# Fitting a minibinder to a ketosteroid isomerase-like protein

A tryptophan stands out at this binding site: it sits on a strand of the target and meets both an arginine and another tryptophan from the starting binder. The target is a ketosteroid isomerase-like protein from Micromonosporaceae, and the binder is an 86-residue miniprotein.

Target sequence: MPASTTVPAVTDSRELIERFNAAWLRGDLPALSAALDDDVVYRPNAWDGPAVAVHGRDAVVEVFAGQIGPGEGPDLGDVFASGDRVVCEWQWPPAADGTVLRGLDVYRIRDGRITTKDVYGKITAS

Starting binder: GERKMTENEVNRILFRLAGGPMKQMRKVWRTMAGEEAEAERKKIVDDYIKEVKKFLEENKDKIEPEVSFEELIEFKKIFLSAFFII

The predicted pose of the binder on its target:
């Protein structure tokens, strides 16, 4: 090993997701698109039947475009990173019946881009 | 002849068409409950599926023949019916 030591950026993946979350909250589709790998796989939560997956940056951006906007997202919570894996907690305001939709997004990252966004949601009683 | 749309290209259009319906589903989830909410969510899904079917029928000649309309319709019904997840 040469004497030169480049300390890996320990929070690169965390920082990527924090920036992705910020872009989400402001509705910045170009920034969201730039964070995604060409071959990204998005797995939204499914309640009944098989999980569905959306493949490819362009298709995933189309889905995100329908989900984002001022006041259109859940409360984003803590972000936990370990190497190329990142978990983001989230929850929605309580529904009319008092139940809370909450969960986790699990991300895989490669070469500074998101390769997978996998959503795990649950409804908890008031 | 004229290039036909692949399944992936059709999917992107159908997801774009879901934008309004997705916002409507979230609004119902946030503001309504019980049987009234269930009925409203069903109406939103049914209306979106009518639009999907109309798009597929109107563009049938521009879509690759291997693309299963039945599978696309079922996928989009499941996708929107379960939507209150990002």
């Amino acid at each position: 090993m040469p004497a030169s030591t480049t300390v890996p950026a320990v929070t690169d993946s965390r920082e990527l997701i924090e920036r992705f979350n910020a872009a989400w909250l402001r509705g910045d589709l170009p920034a969201l698109s730039a964070a995604l790998d060409d071959d990204v796989v998005y797995r939204p939560n499914a309640w009944d039947g098989p999980a569905v997956a959306v493949h490819g940056r362009d298709a995933v951006v189309e889905v995100f475009a329908g989900q984002i906007g001022p006041g259109e997202g859940p409360d984003l919570g803590d972000v936990f990173a370990s190497g190329d894996r990142v978990v983001c907690e989230w929850q929605w305001p309580p529904a009319a019946d008092g139940t809370v939709l909450r969960g986790l997004d699990v991300y895989r990252i490669r070469d500074g881009r998101i390769t997978t966004k996998d959503v795990y949601g649950k409804i908890t009683a008031s | 002849g004229e290039r036909k749309m692949t399944e992936n290209e059709v999917n992107r259009i159908l997801f774009r068409l879901a934008g309004g319906p997705m916002k409507q589903m979230r609004k119902v989830w946030r503001t309504m409950a019980g049987e009234e909410a269930e009925a409203e969510r069903k109406k939103i899904v049914d209306d979106y599926i009518k639009e999907v079917k109309k798009f597929l029928e109107e563009n049938k000649d521009k879509i690759e023949p291997e693309v299963s309309f039945e599978e696309l319709i079922e996928f989009k019904k499941i996708f929107l019916s379960a939507f209150f997840i990002i």

That tryptophan is the target's W92. The binder engages it and the surrounding surface through helix 1, helix 3 and a C-terminal loop. All structures and binding outcomes here are computational estimates, and none has been measured. Each round makes one replacement in the current lead, the best design up to that point.

## Helix 3, the terminal loop and the W92 patch

Q: Binder F79, on helix 3, rests against the target's P44, V52 and V63. What does F79N do?

A: The variant is predicted to bind more weakly, and it cannot be placed reliably on the target. A polar amide is probably a poor partner for this nonpolar patch.

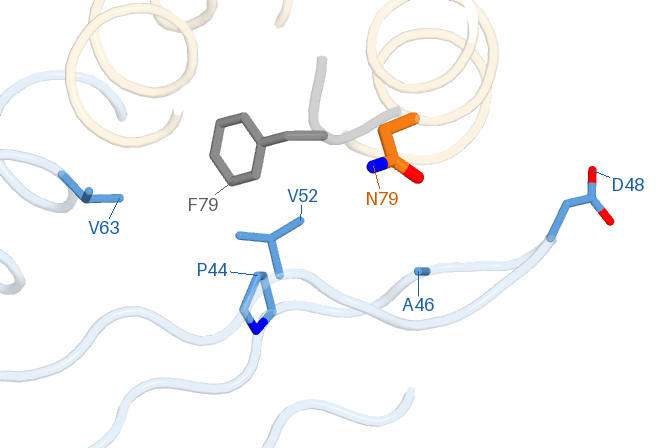
F79N, with the old side chain in gray, the new one in orange, and target residues including P44, V52 and V63 in blue. Throughout, dashed lines are the polar contacts of just the one model drawn; a bond that most other predictions lack is treated as absent in the text.

Q: In the binder's terminal loop, I85 touches target N45, W90 and V119. How does I85Y fare?

A: Predicted binding is about the same. The tyrosine only grazes target W47 and binder I86 leaves target W24, while binder K23 gains a hydrogen bond to the backbone of target I68. These changes may offset one another.

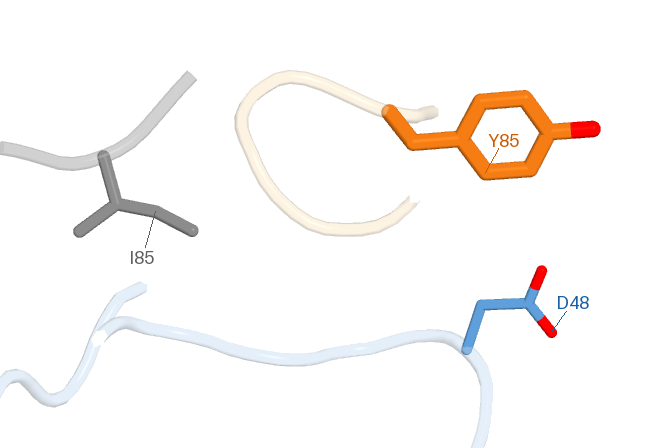
I85Y near target D48, with the old binder overlaid on the new pose.

Q: F79V keeps the binder nonpolar where its ring meets target P44, V52 and V63. What happens?

A: Binding is predicted to be weaker, with no dependable pose. Since asparagine and valine both fall short, this position seems to need reach as well as hydrophobicity.

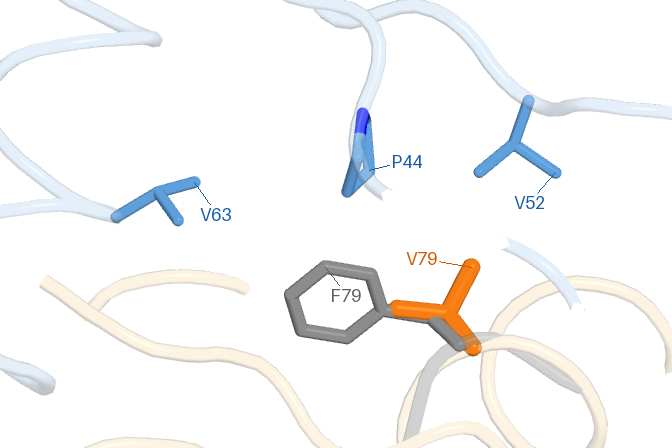
F79V overlaid on the earlier pose, beside target P44, V52 and V63.

Q: Binder W29, on helix 1, lies against target W92, A95 and L101. What follows from W29S?

A: This variant is predicted to bind more weakly, and its placement is uncertain. A small, polar serine probably leaves bare the nonpolar surface that the indole ring covers.

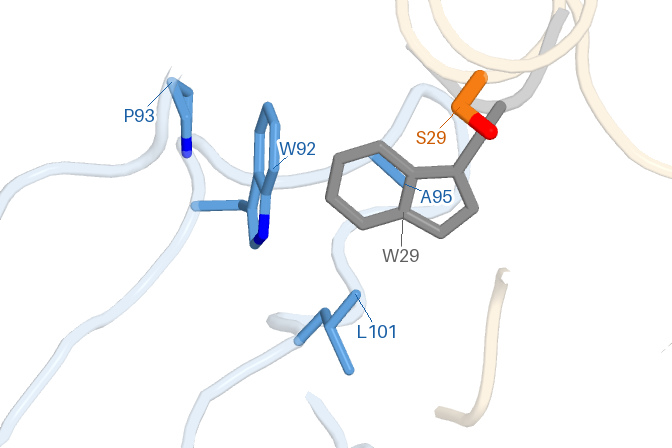
W29S overlaid on the earlier pose, beside target W92, A95 and L101.

Q: The binder's last residue, I86, contacts target W24, Q67 and P74, and its backbone hydrogen-bonds to Y42. What is the effect of I86V?

A: The prediction hardly moves. Valine sits against target P74 and W90, binder F83 takes over from F84 at target W47, and binder K23 bonds to the backbone of target I68. The loop appears able to adjust to a shorter side chain.

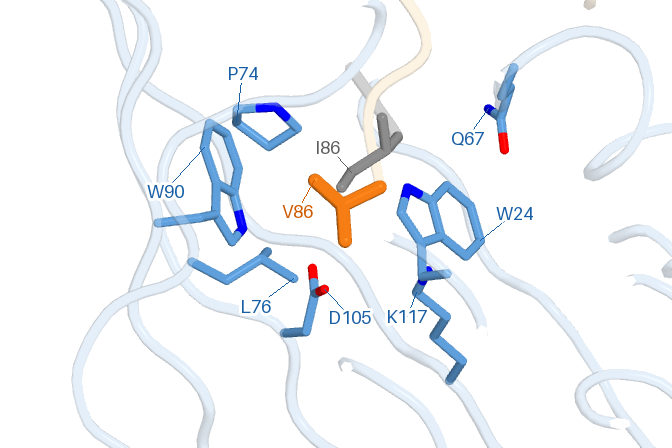
I86V among target W24, Q67, P74 and W90.

Q: Binder F84, in the same loop, leans on target W47. What if F84D puts a charge there?

A: Predicted binding stays level. Aspartate finds no lasting partner, which suggests that the ring contributes little. Elsewhere, binder W29 leaves target A95 and L101, while binder R30 and F79 reach target W92 and V54, respectively. The starting design is still the current lead.

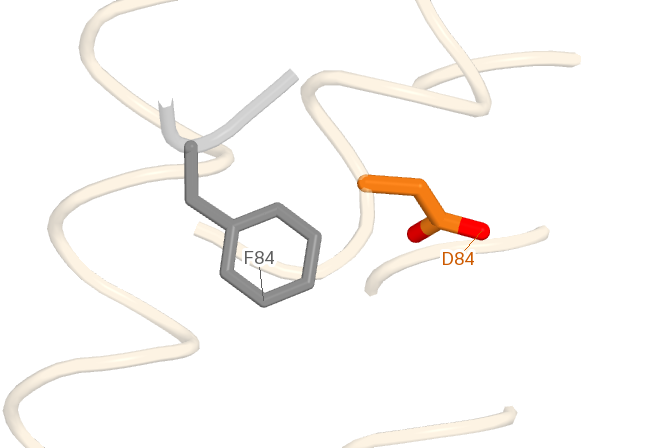
F84D, with the old binder overlaid on the new pose and no target residue close enough to draw.

## Helix 1 along the target's helix

Q: Binder R12, on helix 1, touches D58 in a helix of the target. What does R12P do?

A: It is predicted to bind far more tightly and becomes the current lead. Proline nestles against target D58 and A59, and binder K23 gains a hydrogen bond to the backbone of target G66. Proline often disrupts helices, but here its compact ring may let the two surfaces sit closer.

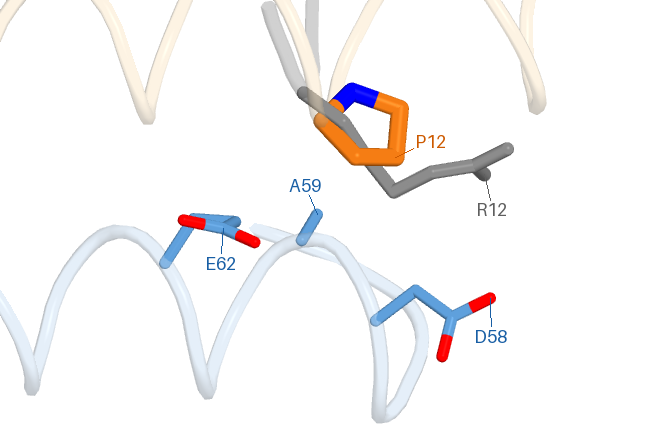
R12P beside target D58, A59 and E62.

Q: With binder P12 now against target D58 and A59, how does P12W compare?

A: Predicted binding is far weaker, and no reliable pose emerges. There is probably too little room for an indole so near the target's helix.

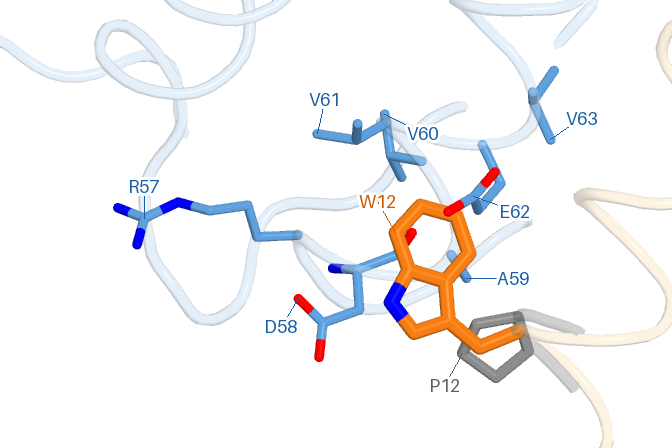
P12W overlaid on the earlier pose, along target R57 to V63.

Q: Further along helix 1, binder M22 lies on target V63 and G66. What comes of M22Q?

A: The two are predicted to bind about equally, so methionine stays. Glutamine still touches target G66 and hydrogen-bonds to Q67 and the V63 backbone. Binder K23 and R26 lose their hydrogen bonds to the target's backbone, however, which may cancel the gain.

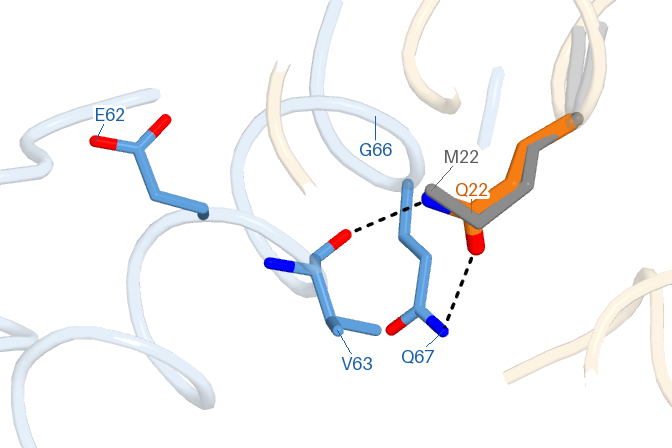
M22Q beside target V63, G66 and Q67.

## The terminal loop and the face of helix 1

Q: In the current lead, binder F84 still rests on target W47. How does F84P fare?

A: The variant is predicted to bind more tightly, making R12P/F84P the current lead. Proline has no persistent contact with the target here, so contacts do not explain the gain. Unlike phenylalanine or aspartate, it restricts the backbone and might hold the loop in a useful shape.

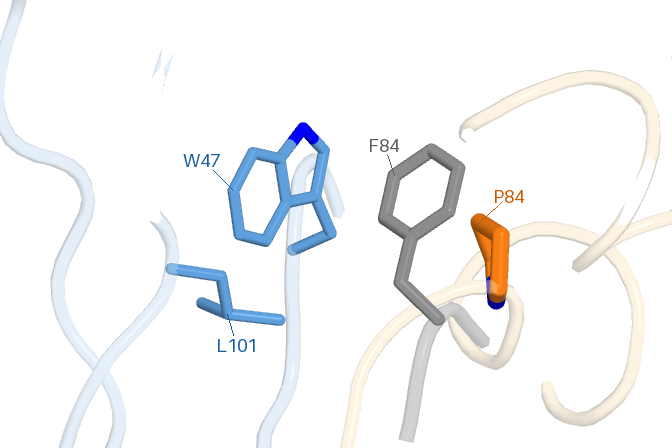
F84P near target W47 and L101.

Q: Binder F15, on helix 1, sits among target V54, A59 and V63. What happens with F15M?

A: It is predicted to bind far more weakly. Methionine touches target P44, V54 and V63, but the binder shifts: its P12 leaves target D58, and its M22 leaves target V63 and G66. The rigid ring may set the helix in place as a flexible chain cannot.

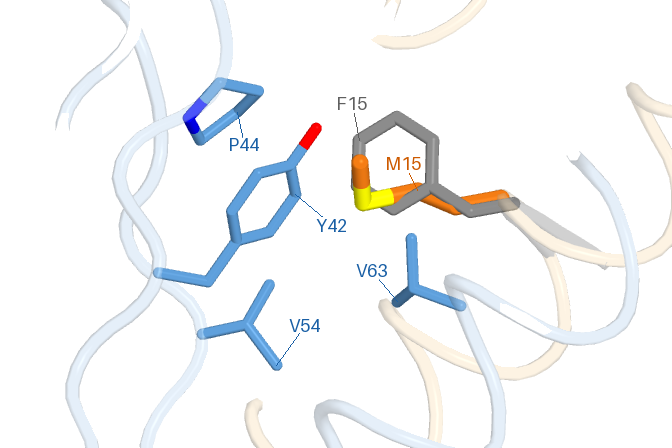
F15M near target P44, V54 and V63, with the old binder overlaid on the new pose.

Q: M22Y puts a ring where the binder's methionine meets target V63 and G66. What is the result?

A: Weaker binding is predicted. Tyrosine lies against target Q67 instead, and among other rearrangements binder F79 trades target V52 for P44. The spot seems to suit slender chains such as methionine and glutamine better than a broad ring.

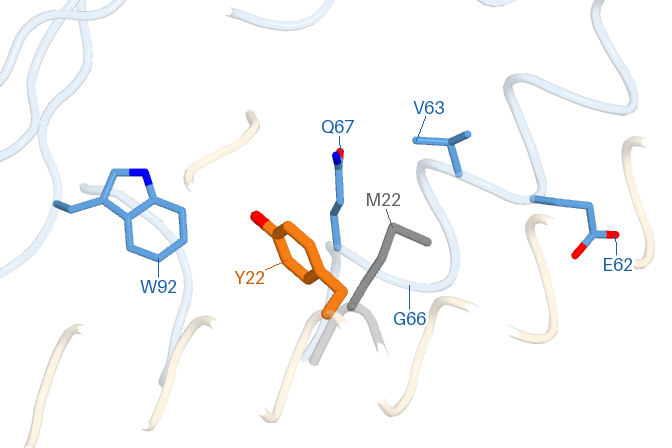
M22Y beside target V63, G66 and Q67.

Q: Binder R26, on helix 1, touches target Q67, E72 and W92 and hydrogen-bonds to the Q67 backbone. What does R26G do?

A: The variant is predicted to bind more weakly. Glycine keeps no stable hold on the target. The missing side chain is the likely cause, though glycine may also loosen the helix.

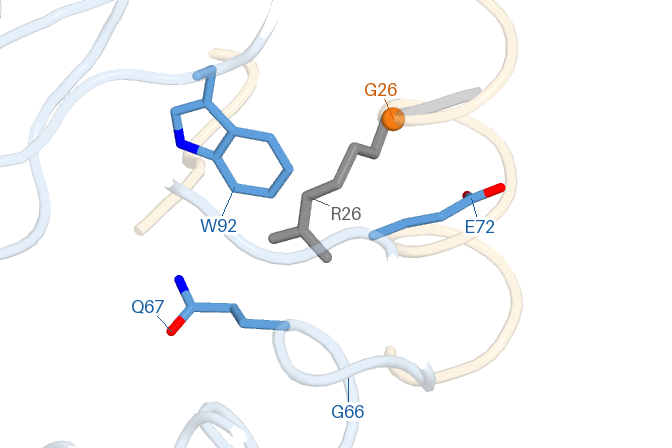
R26G beside target Q67, E72 and W92.

Q: Binder W29 now contacts target A95 and L101. How does W29L compare?

A: Predicted binding is essentially unchanged, and tryptophan stays. Leucine still reaches target L101, although binder R30 loses a backbone hydrogen bond with target A96 and binder I78 leaves target P50. Set beside serine, this suggests that a sizeable nonpolar group is enough.

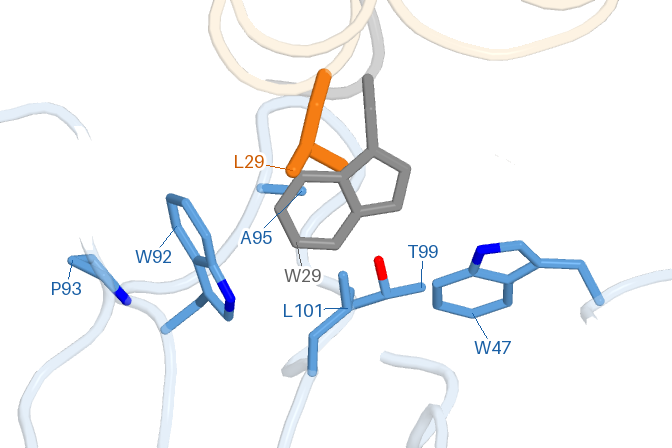
W29L among target W47, W92, A95 and L101.

Q: Binder P12 touches target D58 and A59, with the acidic E62 nearby. What follows from P12K?

A: This replacement is predicted to bind far more weakly. Lysine contacts target D58 and E62 but forms no salt bridge. With arginine, tryptophan and lysine all well behind proline, compactness or backbone shape seems to count for more than complementary charge.

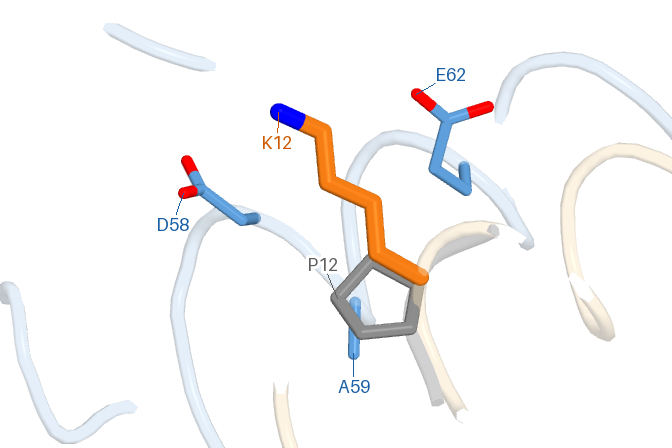
P12K beside target D58, A59 and E62.

Q: In the current lead, binder I86 only brushes target Y42, P44, Q67, W90, W92, L101 and V119. What is the effect of I86F?

A: It is predicted to bind more tightly, and the current lead becomes R12P/F84P/I86F. The ring settles against target W24, P74, L76, W90 and D105, while its backbone hydrogen-bonds to Y42. Phenylalanine probably fills a largely nonpolar pocket that isoleucine and valine occupy only loosely.

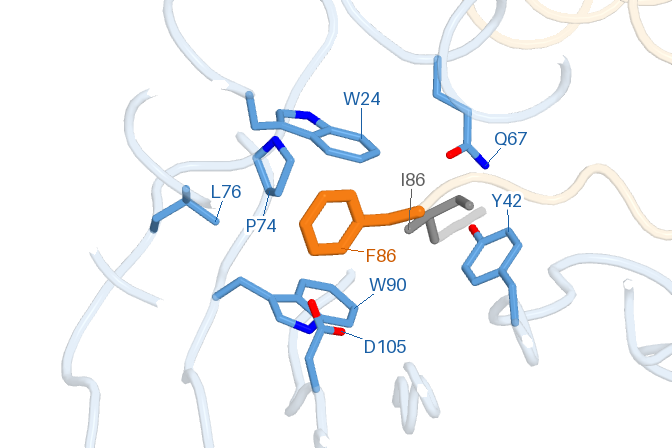
I86F among target W24, Y42, P74, L76, W90 and D105.

Q: F15Y adds a hydroxyl to the binder ring that meets target V54, A59 and V63. What happens?

A: Predicted binding holds steady, and phenylalanine stays. Tyrosine keeps the same partners, supporting the idea that the ring is what matters. Elsewhere, binder F75 and F79 leave target V52, and the hydrogen bond to target Y42 passes from the backbone of binder F86 to that of I85.

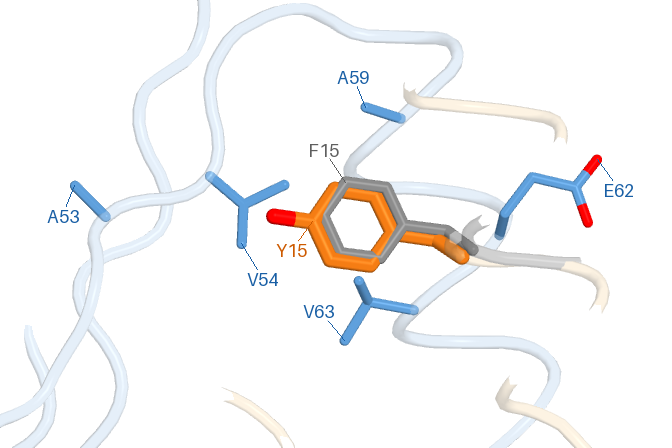
F15Y beside target V54, A59 and V63.

Q: Binder R26 now forms a salt bridge with target E72, lies against W92 and hydrogen-bonds to the Q67 backbone. How does R26K fare?

A: It is predicted to bind about as tightly, so the current lead stands. Lysine preserves these interactions and also bonds to the backbone of target E72. Either long, positively charged side chain appears to serve.

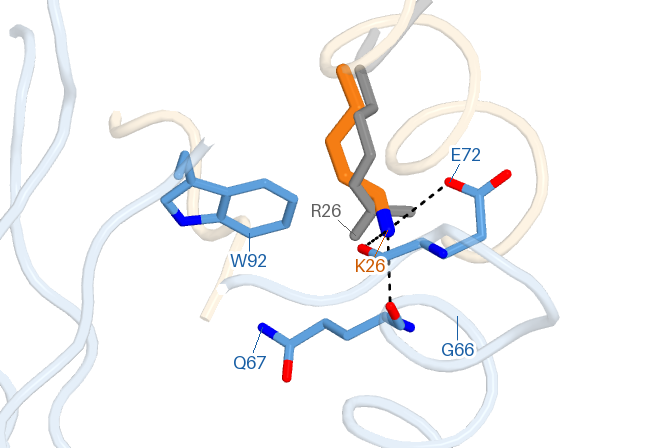
R26K beside target Q67, E72 and W92.

## The whole interface

The best design overall is R12P/F84P/I86F, which is predicted to bind far more tightly than the start.

Final binder: GERKMTENEVNPILFRLAGGPMKQMRKVWRTMAGEEAEAERKKIVDDYIKEVKKFLEENKDKIEPEVSFEELIEFKKIFLSAFPIF

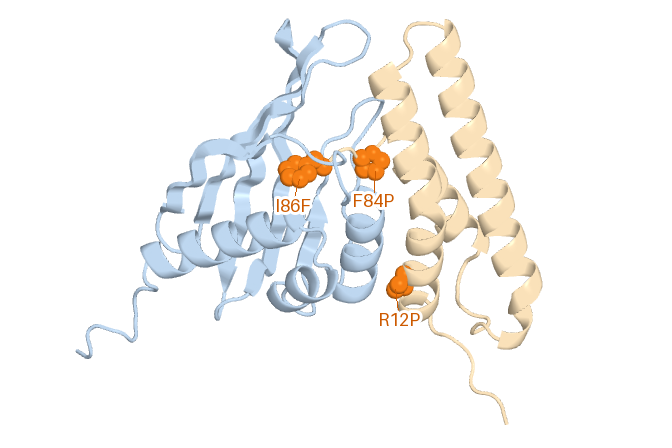
The final complex, with the target in pale blue, the binder in pale orange and the R12P/F84P/I86F side chains as orange spheres.

Along helix 1, the predictions favor proline at binder position 12, against target D58 and A59, and an aromatic ring at 15, against target V54, A59 and V63. They prefer a slender side chain at binder position 22, a long positive one at 26 to meet target E72 and W92, and a sizeable nonpolar one at 29 to cover target L101.

On helix 3, they favor phenylalanine at binder position 79, over target V52 and V63. In the binder's terminal loop, they favor proline at 84, perhaps for its shape, and phenylalanine at 86, in the pocket lined by target W24 and W90. Binder position 85 accepts either isoleucine or tyrosine.

The same predictions argue against giving the binder a long or bulky side chain at 12, methionine at 15 or tyrosine at 22, and against shrinking 26, 29 or 79 to a small residue.